Substitutions in a minibinder against UPF0122 protein CPF_1968

The starting design is a 63-residue, three-helix minibinder that lays its first and third helices against the C-terminal helices of its target, UPF0122 protein CPF_1968 from Clostridium perfringens. All structures and outcomes here are computed, and none has been confirmed by experiment.

Target sequence: MENRFEISMLIDYYGTLLTEKQFNVMTLYYNEDLSLAEIAEINKTSRQAIYDLIKRCCKQLHSYDEKLKLSKKIDKRYRIKEELMAELNKNSNLDEDIKKYIDEKLEEIINA

Starting binder: SKMSREAQIKLAAILIQIVLADDDEEVERAIRELRDAFGDEDDEMVQRIIDIVERLLEEDDDD

Folding the sequences together gives this model.
């Protein structure tokens, strides 16, 4: 199975492009840590069917990301924001409301 | 010494542009704007900000 952290992020970015069943199974496995057997029981199907569904969904999520580049863009924006805010917060030359404005505005942009 | 309010607002606008940027050219343009507006070599914060952005730009230039 694919890297859990990476796939959990892709679910957050592209989950609305999955069917309701796909989204439910993927979140149970990657976000809630249910086993294939547990998910199979919930869905009244085999472990193999759940495994095949998850594998197909991982391929779909990676295909969406290659075309849209959202995961790389969002990661870059967060890394820049974190380092910029750390630097700004060290500096007594800036008014506190300006620091707060920057932090809040950047958060809005990244999460938009 | 404390930056003027006007300078702080200008800094905020440029930093927002840097994070919003979709490609390396937009980031480089914003860095040039930072240097033009705050290009005093004695301003350690602005120089550290430029270093942070240039490092992150280099890390992602293989995309």
């Amino acid at each position: 199975m694919e890297n859990r952290f990476e796939i959990s992020m892709l679910i957050d970015y592209y989950g609305t492009l999955l069917t309701e069943k796909q989204f439910n199974v993927m979140t149970l496995y990657y976000n809630e840590d249910l086993s294939l057997a547990e998910i199979a029981e919930i869905n009244k199907t085999s472990r193999q069917a759940i495994y095949d569904l998850i594998k197909r969904c991982c391929k779909q999520l990676h295909s969406y990301d290659e075309k849209l580049k959202l995961s790389k863009k969002i990661d870059k924006r967060y890394r820049i924001k974190e380092e910029l805010m750390a630097e700004l917060n060290k500096n007594s030359n800036l008014d506190e409301d300006i620091k707060k404005y920057i932090d809040e505005k950047l958060e809005e942009i990244i999460n938009a | 010494s404390k930056m003027s309010r006007e300078a702080q607002i200008k800094l905020a606008a440029i930093l927002i542009q840097i994070v919003l940027a979709d490609d390396d050219e937009e980031v480089e343009r914003a860095i040039r704007e930072l240097r033009d507006a705050f290009g005093d070599e004695d301003d350690e914060m602005v120089q550290r900000i430029i270093d942070i952005v240039e490092r992150l730009l280099e890390e992602d230039d293989d995309d």

Residues named here belong to the binder up to number 63, and to the target above that. From binder helix 1, Ala12, Leu15, Ile16 and Val19 cover a hydrophobic strip that includes target Leu84, Leu88, Ile102 and Leu106. Helix 3 adds Met45, Ile49 and Ile52, and salt bridges line the edges. Each step starts from the best design so far and is compared with it.

Step 1 combines I31L and D63Q. Ile31, in helix 2, makes no lasting target contact, while terminal Asp63 pairs with target Lys72. Under this variant, the interaction is predicted to be essentially unaffected. Neither new residue holds on to the target, suggesting the terminal salt bridge is dispensable. Neither substitution is kept.

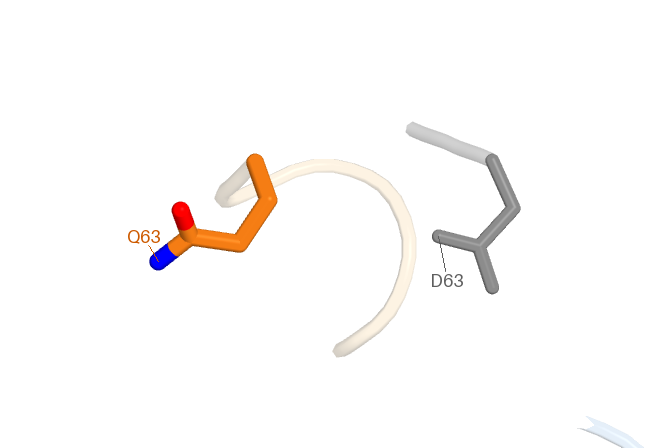
D63Q, with the old binder overlaid on the new pose, the old side chain gray and the new orange; target residues, blue in close-ups, are too distant to appear. In every panel, a dashed line is a polar contact in that particular model; only those that persist from model to model count as bonds in the text.

Step 2 makes L20A and I49L. Leu20 in helix 1 touches target Ile109 and hydrogen-bonds to Arg77 through its backbone, while Ile49 rests against target Leu84. As far as predicted binding goes, the pair is beneficial, and both are carried forward. Ala20 still meets Ile109, and Leu49 spreads over Leu84, Glu87 and Leu88. Leucine's shape may suit this patch better, though trimming position 20 could also contribute.

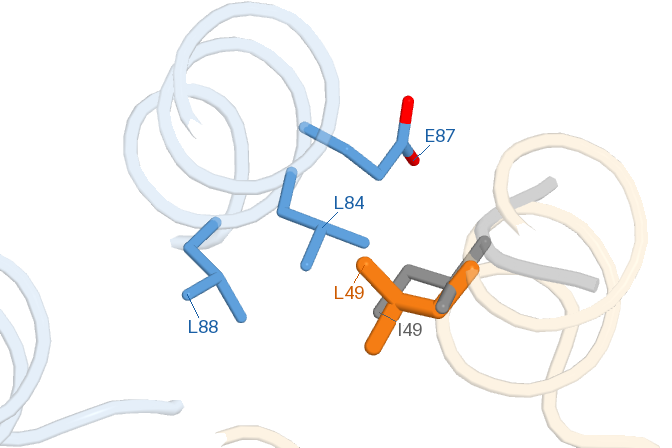
I49L with target Leu84, Glu87 and Leu88.

Step 3 tries L56Y and D63Q. Leu56 in helix 3 lies against target Ile80, and Asp63 pairs with Lys72. With these substitutions, modelled binding is about the same, so both are left behind. Tyr56 spans Lys76, Arg79, Ile80 and Glu83 and adds hydrogen bonds, while Gln63 trades the salt bridge for a backbone hydrogen bond. The new polar contacts may only repay the cost of displacing water.

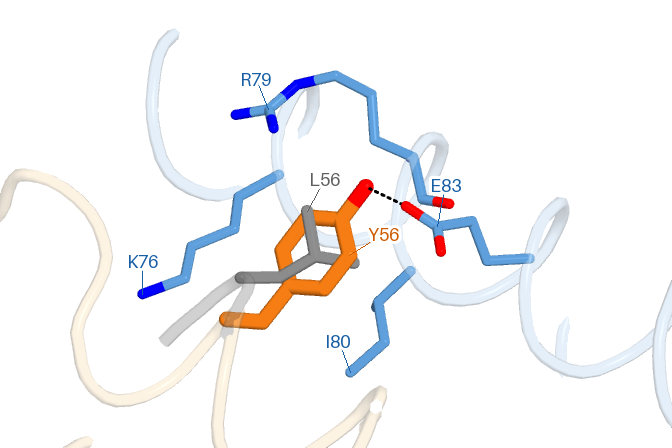
L56Y with target Lys76, Arg79, Ile80 and Glu83.

Step 4 brings I16M and D42E. Ile16 touches target Lys105 and Ile109, whereas loop residue Asp42 has no regular target partner. It seems from the prediction that this variant binds more strongly than the best design so far, and both substitutions stay. Met16 also reaches Leu106, and neighbouring Leu15 picks up Ile102. Glu42 stays off the target, so a longer, unbranched side chain at 16 is the likelier cause, although it is not tested alone.

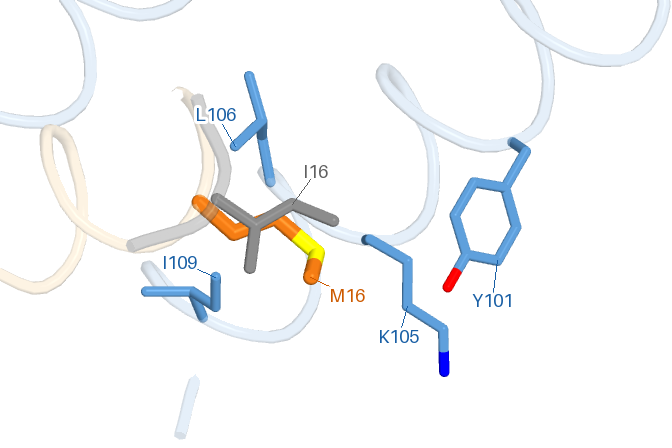
I16M with target Tyr101, Lys105, Leu106 and Ile109.

Step 5 pairs G39A, in a loop, with D62N, at the end of helix 3. Neither original residue engages the target steadily. The interaction is expected to be little affected, and the pair is dropped. The replacements make no stable contact either, and new hydrogen bonds from binder Asp43 to target Asn91 and Asn93 bring no net gain.

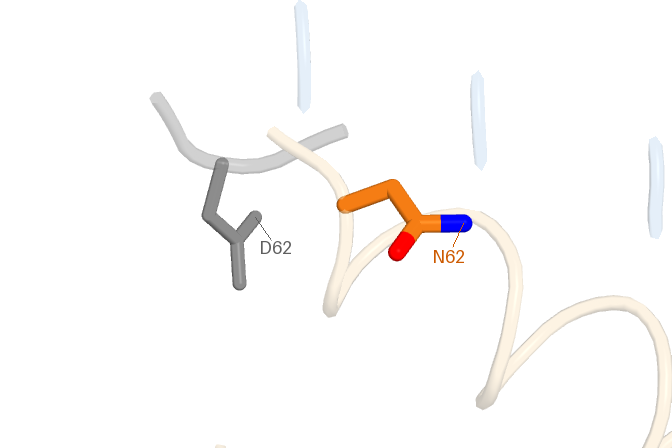
D62N, with the old binder overlaid on the new pose and no target residue near enough to draw.

Step 6 makes L56H and L57V in helix 3. Leu56 sits against target Arg79 and Ile80, and Leu57 grazes Lys76. For computed binding, the pair is neutral and is not retained. His56 preserves leucine's contacts and hydrogen-bonds to Glu83, while Val57 loses touch. As with tyrosine, bonding to Glu83 from here appears to be worth little.

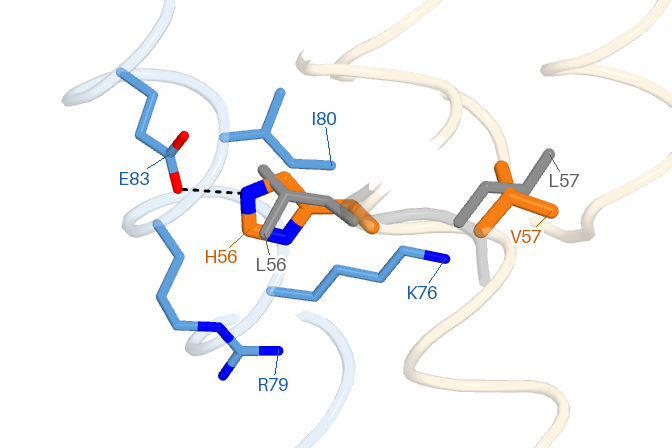
L56H and L57V with target Lys76, Arg79, Ile80 and Glu83.

Step 7 tries M3L and D61W. Met3, in the opening loop, brushes target Asn93 and Leu94, and Asp61, late in helix 3, has no settled contact. Predicted binding hardly changes, so neither is kept. Leu3 forms a main-chain hydrogen bond with Asn93, and Trp61 leans on Lys76 and Arg79. Those flexible, charged side chains probably offer tryptophan little burial.

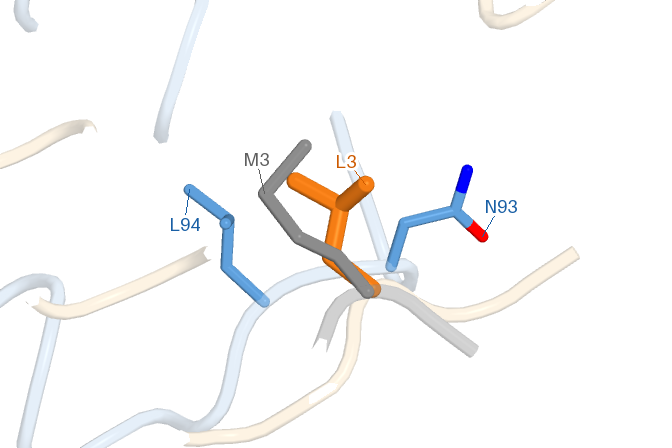
M3L with target Asn93 and Leu94.

Step 8 combines V19I and L56A. Val19 touches target Arg77, Leu106 and Ile110, with a backbone hydrogen bond to Arg77, and Leu56 touches Arg79 and Ile80. This variant is predicted to bind slightly more strongly, and both substitutions go forward. Ile19 retains the hydrogen bond and contacts Ile80, Leu106, Ile109 and Ile110. Ala56 still meets Ile80 and gains a backbone hydrogen bond to Lys76. Isoleucine's extra carbon may fill the hydrophobic strip better, but the small gain belongs to the pair.

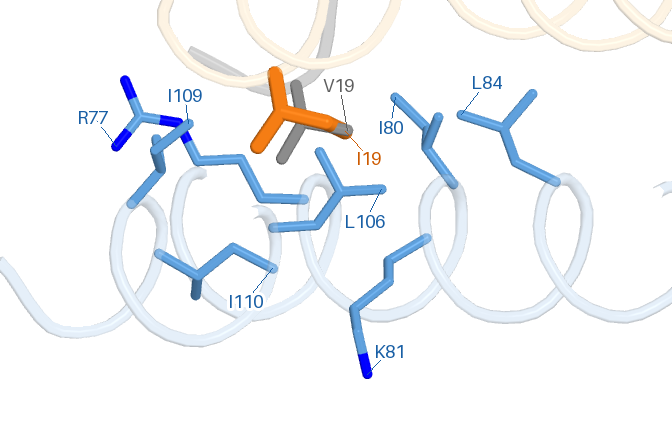
V19I with target Arg77, Ile80, Leu106, Ile109 and Ile110.

Step 9 makes Q8Y and M16V in helix 1. Gln8 lies against target Leu94, Asp95 and Ile98 and hydrogen-bonds to the Asp95 backbone, while Met16 covers Lys105, Leu106 and Ile109. Under this variant, the modelled interaction is strongly disfavoured, and it is discarded. Tyr8 loses Asp95 altogether. Val16 keeps methionine's partners, but binder Arg5 and Leu15 lose Ile98 and Ile102, respectively. The missing hydrogen bond, the bulky ring or the shorter residue at 16 could each unsettle the helix.

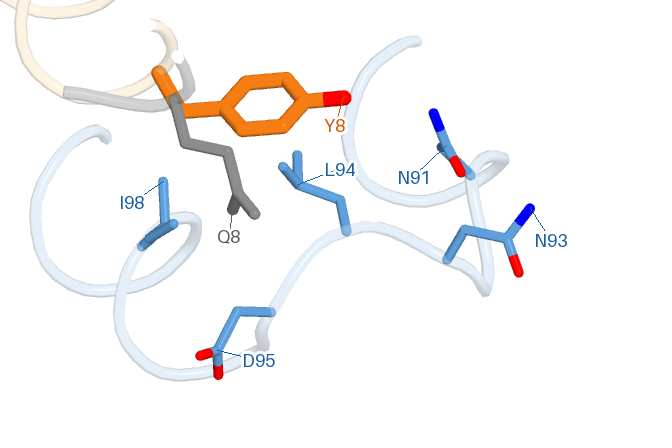
Q8Y with target Asn91, Asn93, Leu94, Asp95 and Ile98.

Step 10 introduces L15Y and E59Y. Leu15 nestles among target Leu84, Leu88 and Ile102, and Glu59 in helix 3 pairs with Arg79. For predicted binding, the pair is highly detrimental and is rejected. The binder can no longer be placed reliably, so its new contacts are unknown. Tyrosine may be too large and polar for leucine's site, though the change at 59 cannot be excluded.

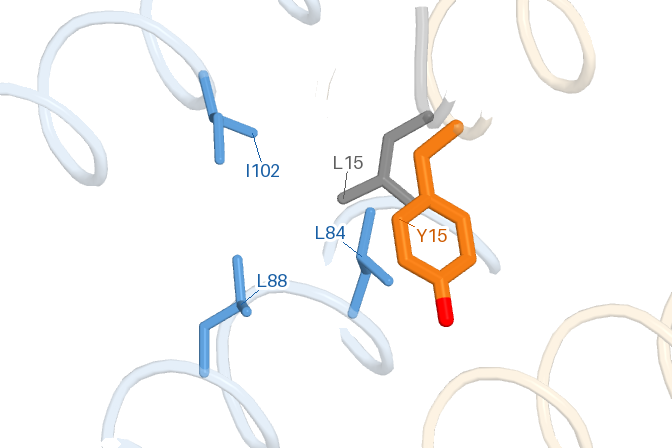
L15Y with target Leu84, Leu88 and Ile102.

Step 11 tries M16E and I19M. Met16 touches target Lys105, Leu106 and Ile109, and Ile19 sits among Ile80, Leu106, Ile109 and Ile110. Computed binding stays about level, and neither is adopted. Glu16 loses Leu106 but hydrogen-bonds to Tyr101, while Met19 reaches Lys81 and gives up the backbone bond to Arg77. Gains and losses plausibly cancel.

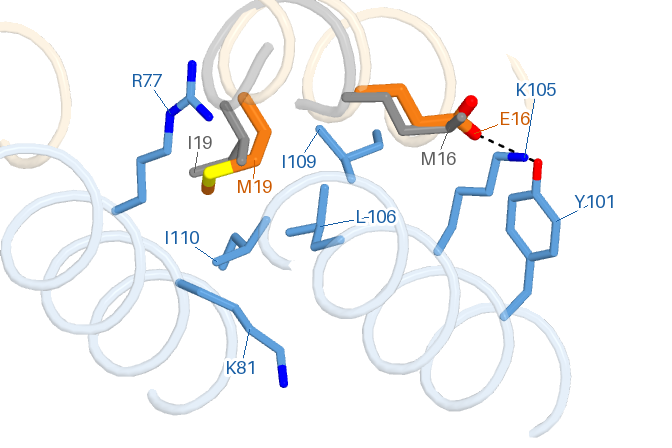
I19M and M16E with target Arg77, Lys81, Tyr101, Lys105, Leu106, Ile109 and Ile110.

Step 12 makes M45T and D60Y in helix 3. Met45 contacts target Leu88, Asn91 and Leu94, and Asp60 only skims Lys76. The variant is expected to bind about as strongly as the best design so far, and is set aside. Thr45 loses the leucines but hydrogen-bonds to Asn91, and Tyr60 rests on Lys76. Either position 45 is tolerant or the new contacts compensate.

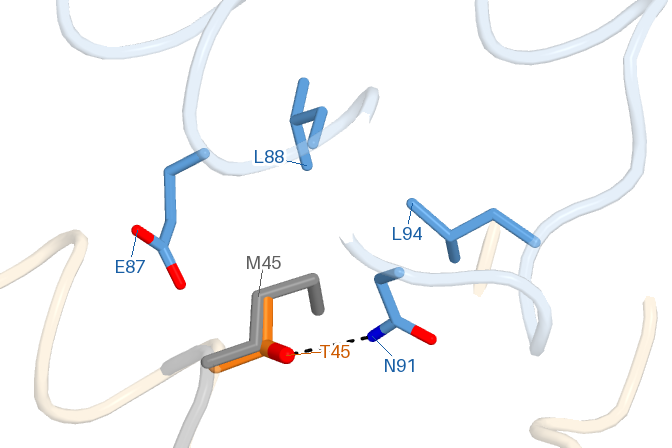
M45T with target Glu87, Leu88, Asn91 and Leu94.

Step 13 combines S1H and L11D. N-terminal Ser1 makes a backbone hydrogen bond to target Asn93, and Leu11 in helix 1 lightly touches Leu88 and Leu94. The predicted interaction is heavily disfavoured, and both are dropped. No dependable bound arrangement emerges to explain why. A carboxylate beside the target's leucines is a reasonable suspect, and aspartate also supports helices poorly, but the substitutions are not separated.

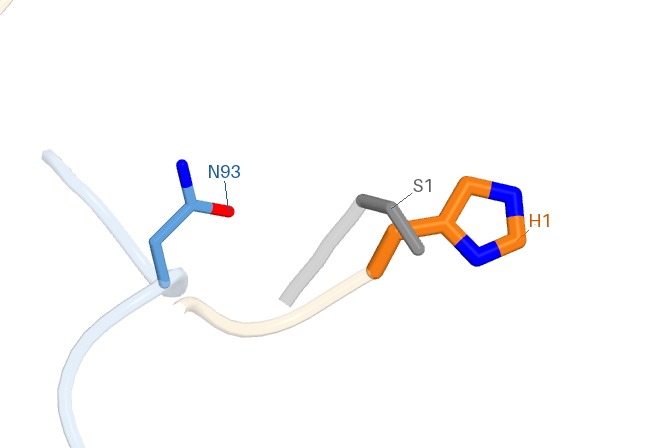
S1H with target Asn93.

Step 14 pairs M16E with D61E. Met16 lies across target Lys105, Leu106 and Ile109, and Asp61 has no consistent partner. As far as modelled binding goes, the pair is neutral and is not kept. Glu16 again hydrogen-bonds to Tyr101 and touches Lys105 and Ile109, while Glu61 stays clear. Reach may therefore matter more than hydrophobicity at position 16.

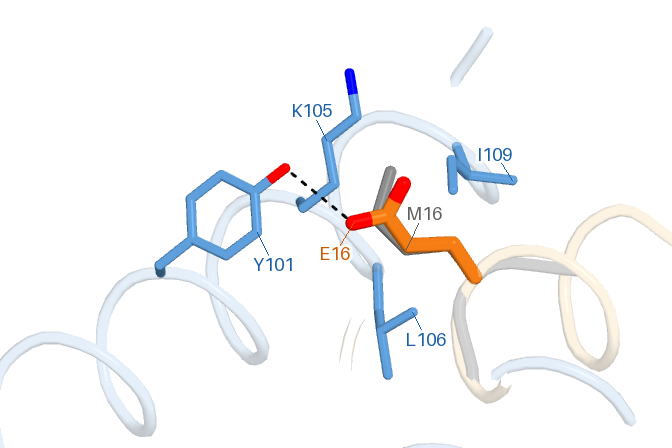
M16E with target Tyr101, Lys105, Leu106 and Ile109.

Step 15 tries A20I and A56Q. Ala20 just reaches target Arg77 and Ile109, while Ala56 touches Ile80 and bonds through its backbone to Lys76. Here predicted binding suffers, so the alanines remain. Ile20 settles against Ile109 as binder Ile19 loses it, and Gln56 contacts Lys76 and Ile80 without the hydrogen bond. Since position 56 accepted large residues earlier, crowding at 20 is a plausible but unproven explanation.

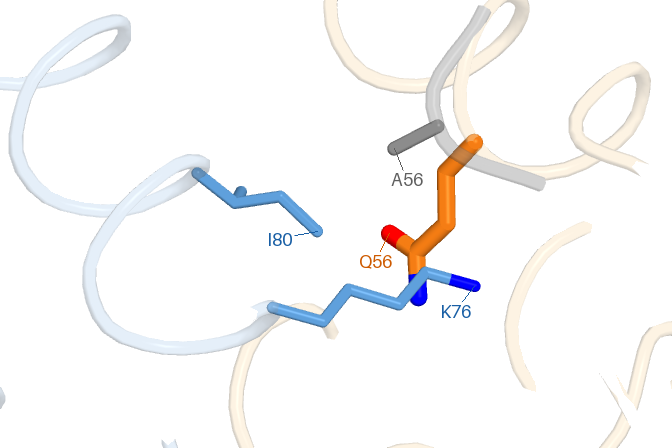
A56Q with target Lys76 and Ile80.

Step 16 makes I19M and E59Q. Ile19 contacts the hydrophobic strip and bonds through its backbone to target Arg77, and Glu59 pairs with Arg79. In the prediction, this variant seems to bind about as strongly as the best design so far, and it is not taken up. Met19 keeps the hydrophobic partners and lies against Arg77 and Lys81 without the hydrogen bond, while Gln59 disengages. The Arg79 salt bridge thus looks expendable, which points further towards L15Y in step 10.

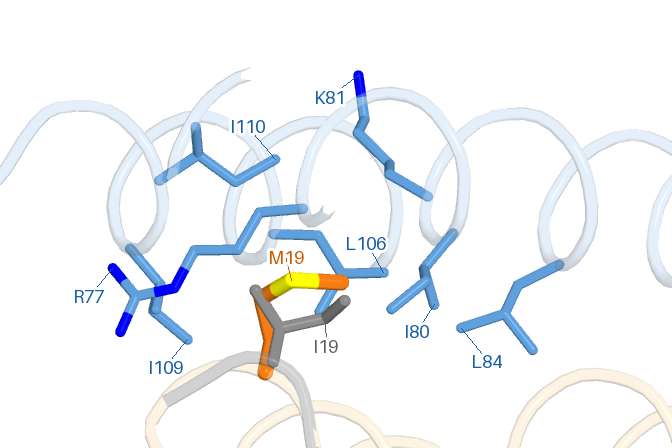
I19M with target Arg77, Ile80, Lys81, Leu106, Ile109 and Ile110.

The best design overall comes from step 8 and carries I16M, V19I, L20A, D42E, I49L and L56A. It is predicted to bind far better than the start, with a confidently modelled interface.

Final binder: SKMSREAQIKLAAILMQIIAADDDEEVERAIRELRDAFGDEEDEMVQRLIDIVERALEEDDDD

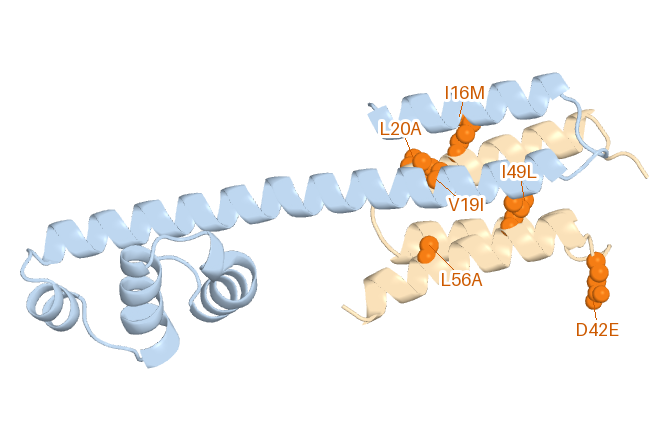
The final complex, with the target pale blue, the binder pale orange and side chains that differ from the start as orange spheres.

For this target, the predictions favour an aliphatic centre: Leu15 and Leu49 against target Leu84 and Leu88, Ile52 alongside, and isoleucine or methionine at 19 among Ile80, Leu106, Ile109 and Ile110. Position 16 suits a long, flexible side chain, either methionine or glutamate, and alanine is enough at 20 and 56. Gln8 is worth preserving for its hydrogen bond to the target's Asp95 backbone, while binder Arg5, Arg48 and Arg55 complement the acidic edges.

Because the substitutions come in pairs, the cautions are inferences: avoid tyrosine at 8 or 15, negative charge at 11 and renewed bulk at 20. Extra contacts from the binder's C-terminal end bring little predicted benefit, so the close fit of helices 1 and 3 on the hydrophobic strip comes first.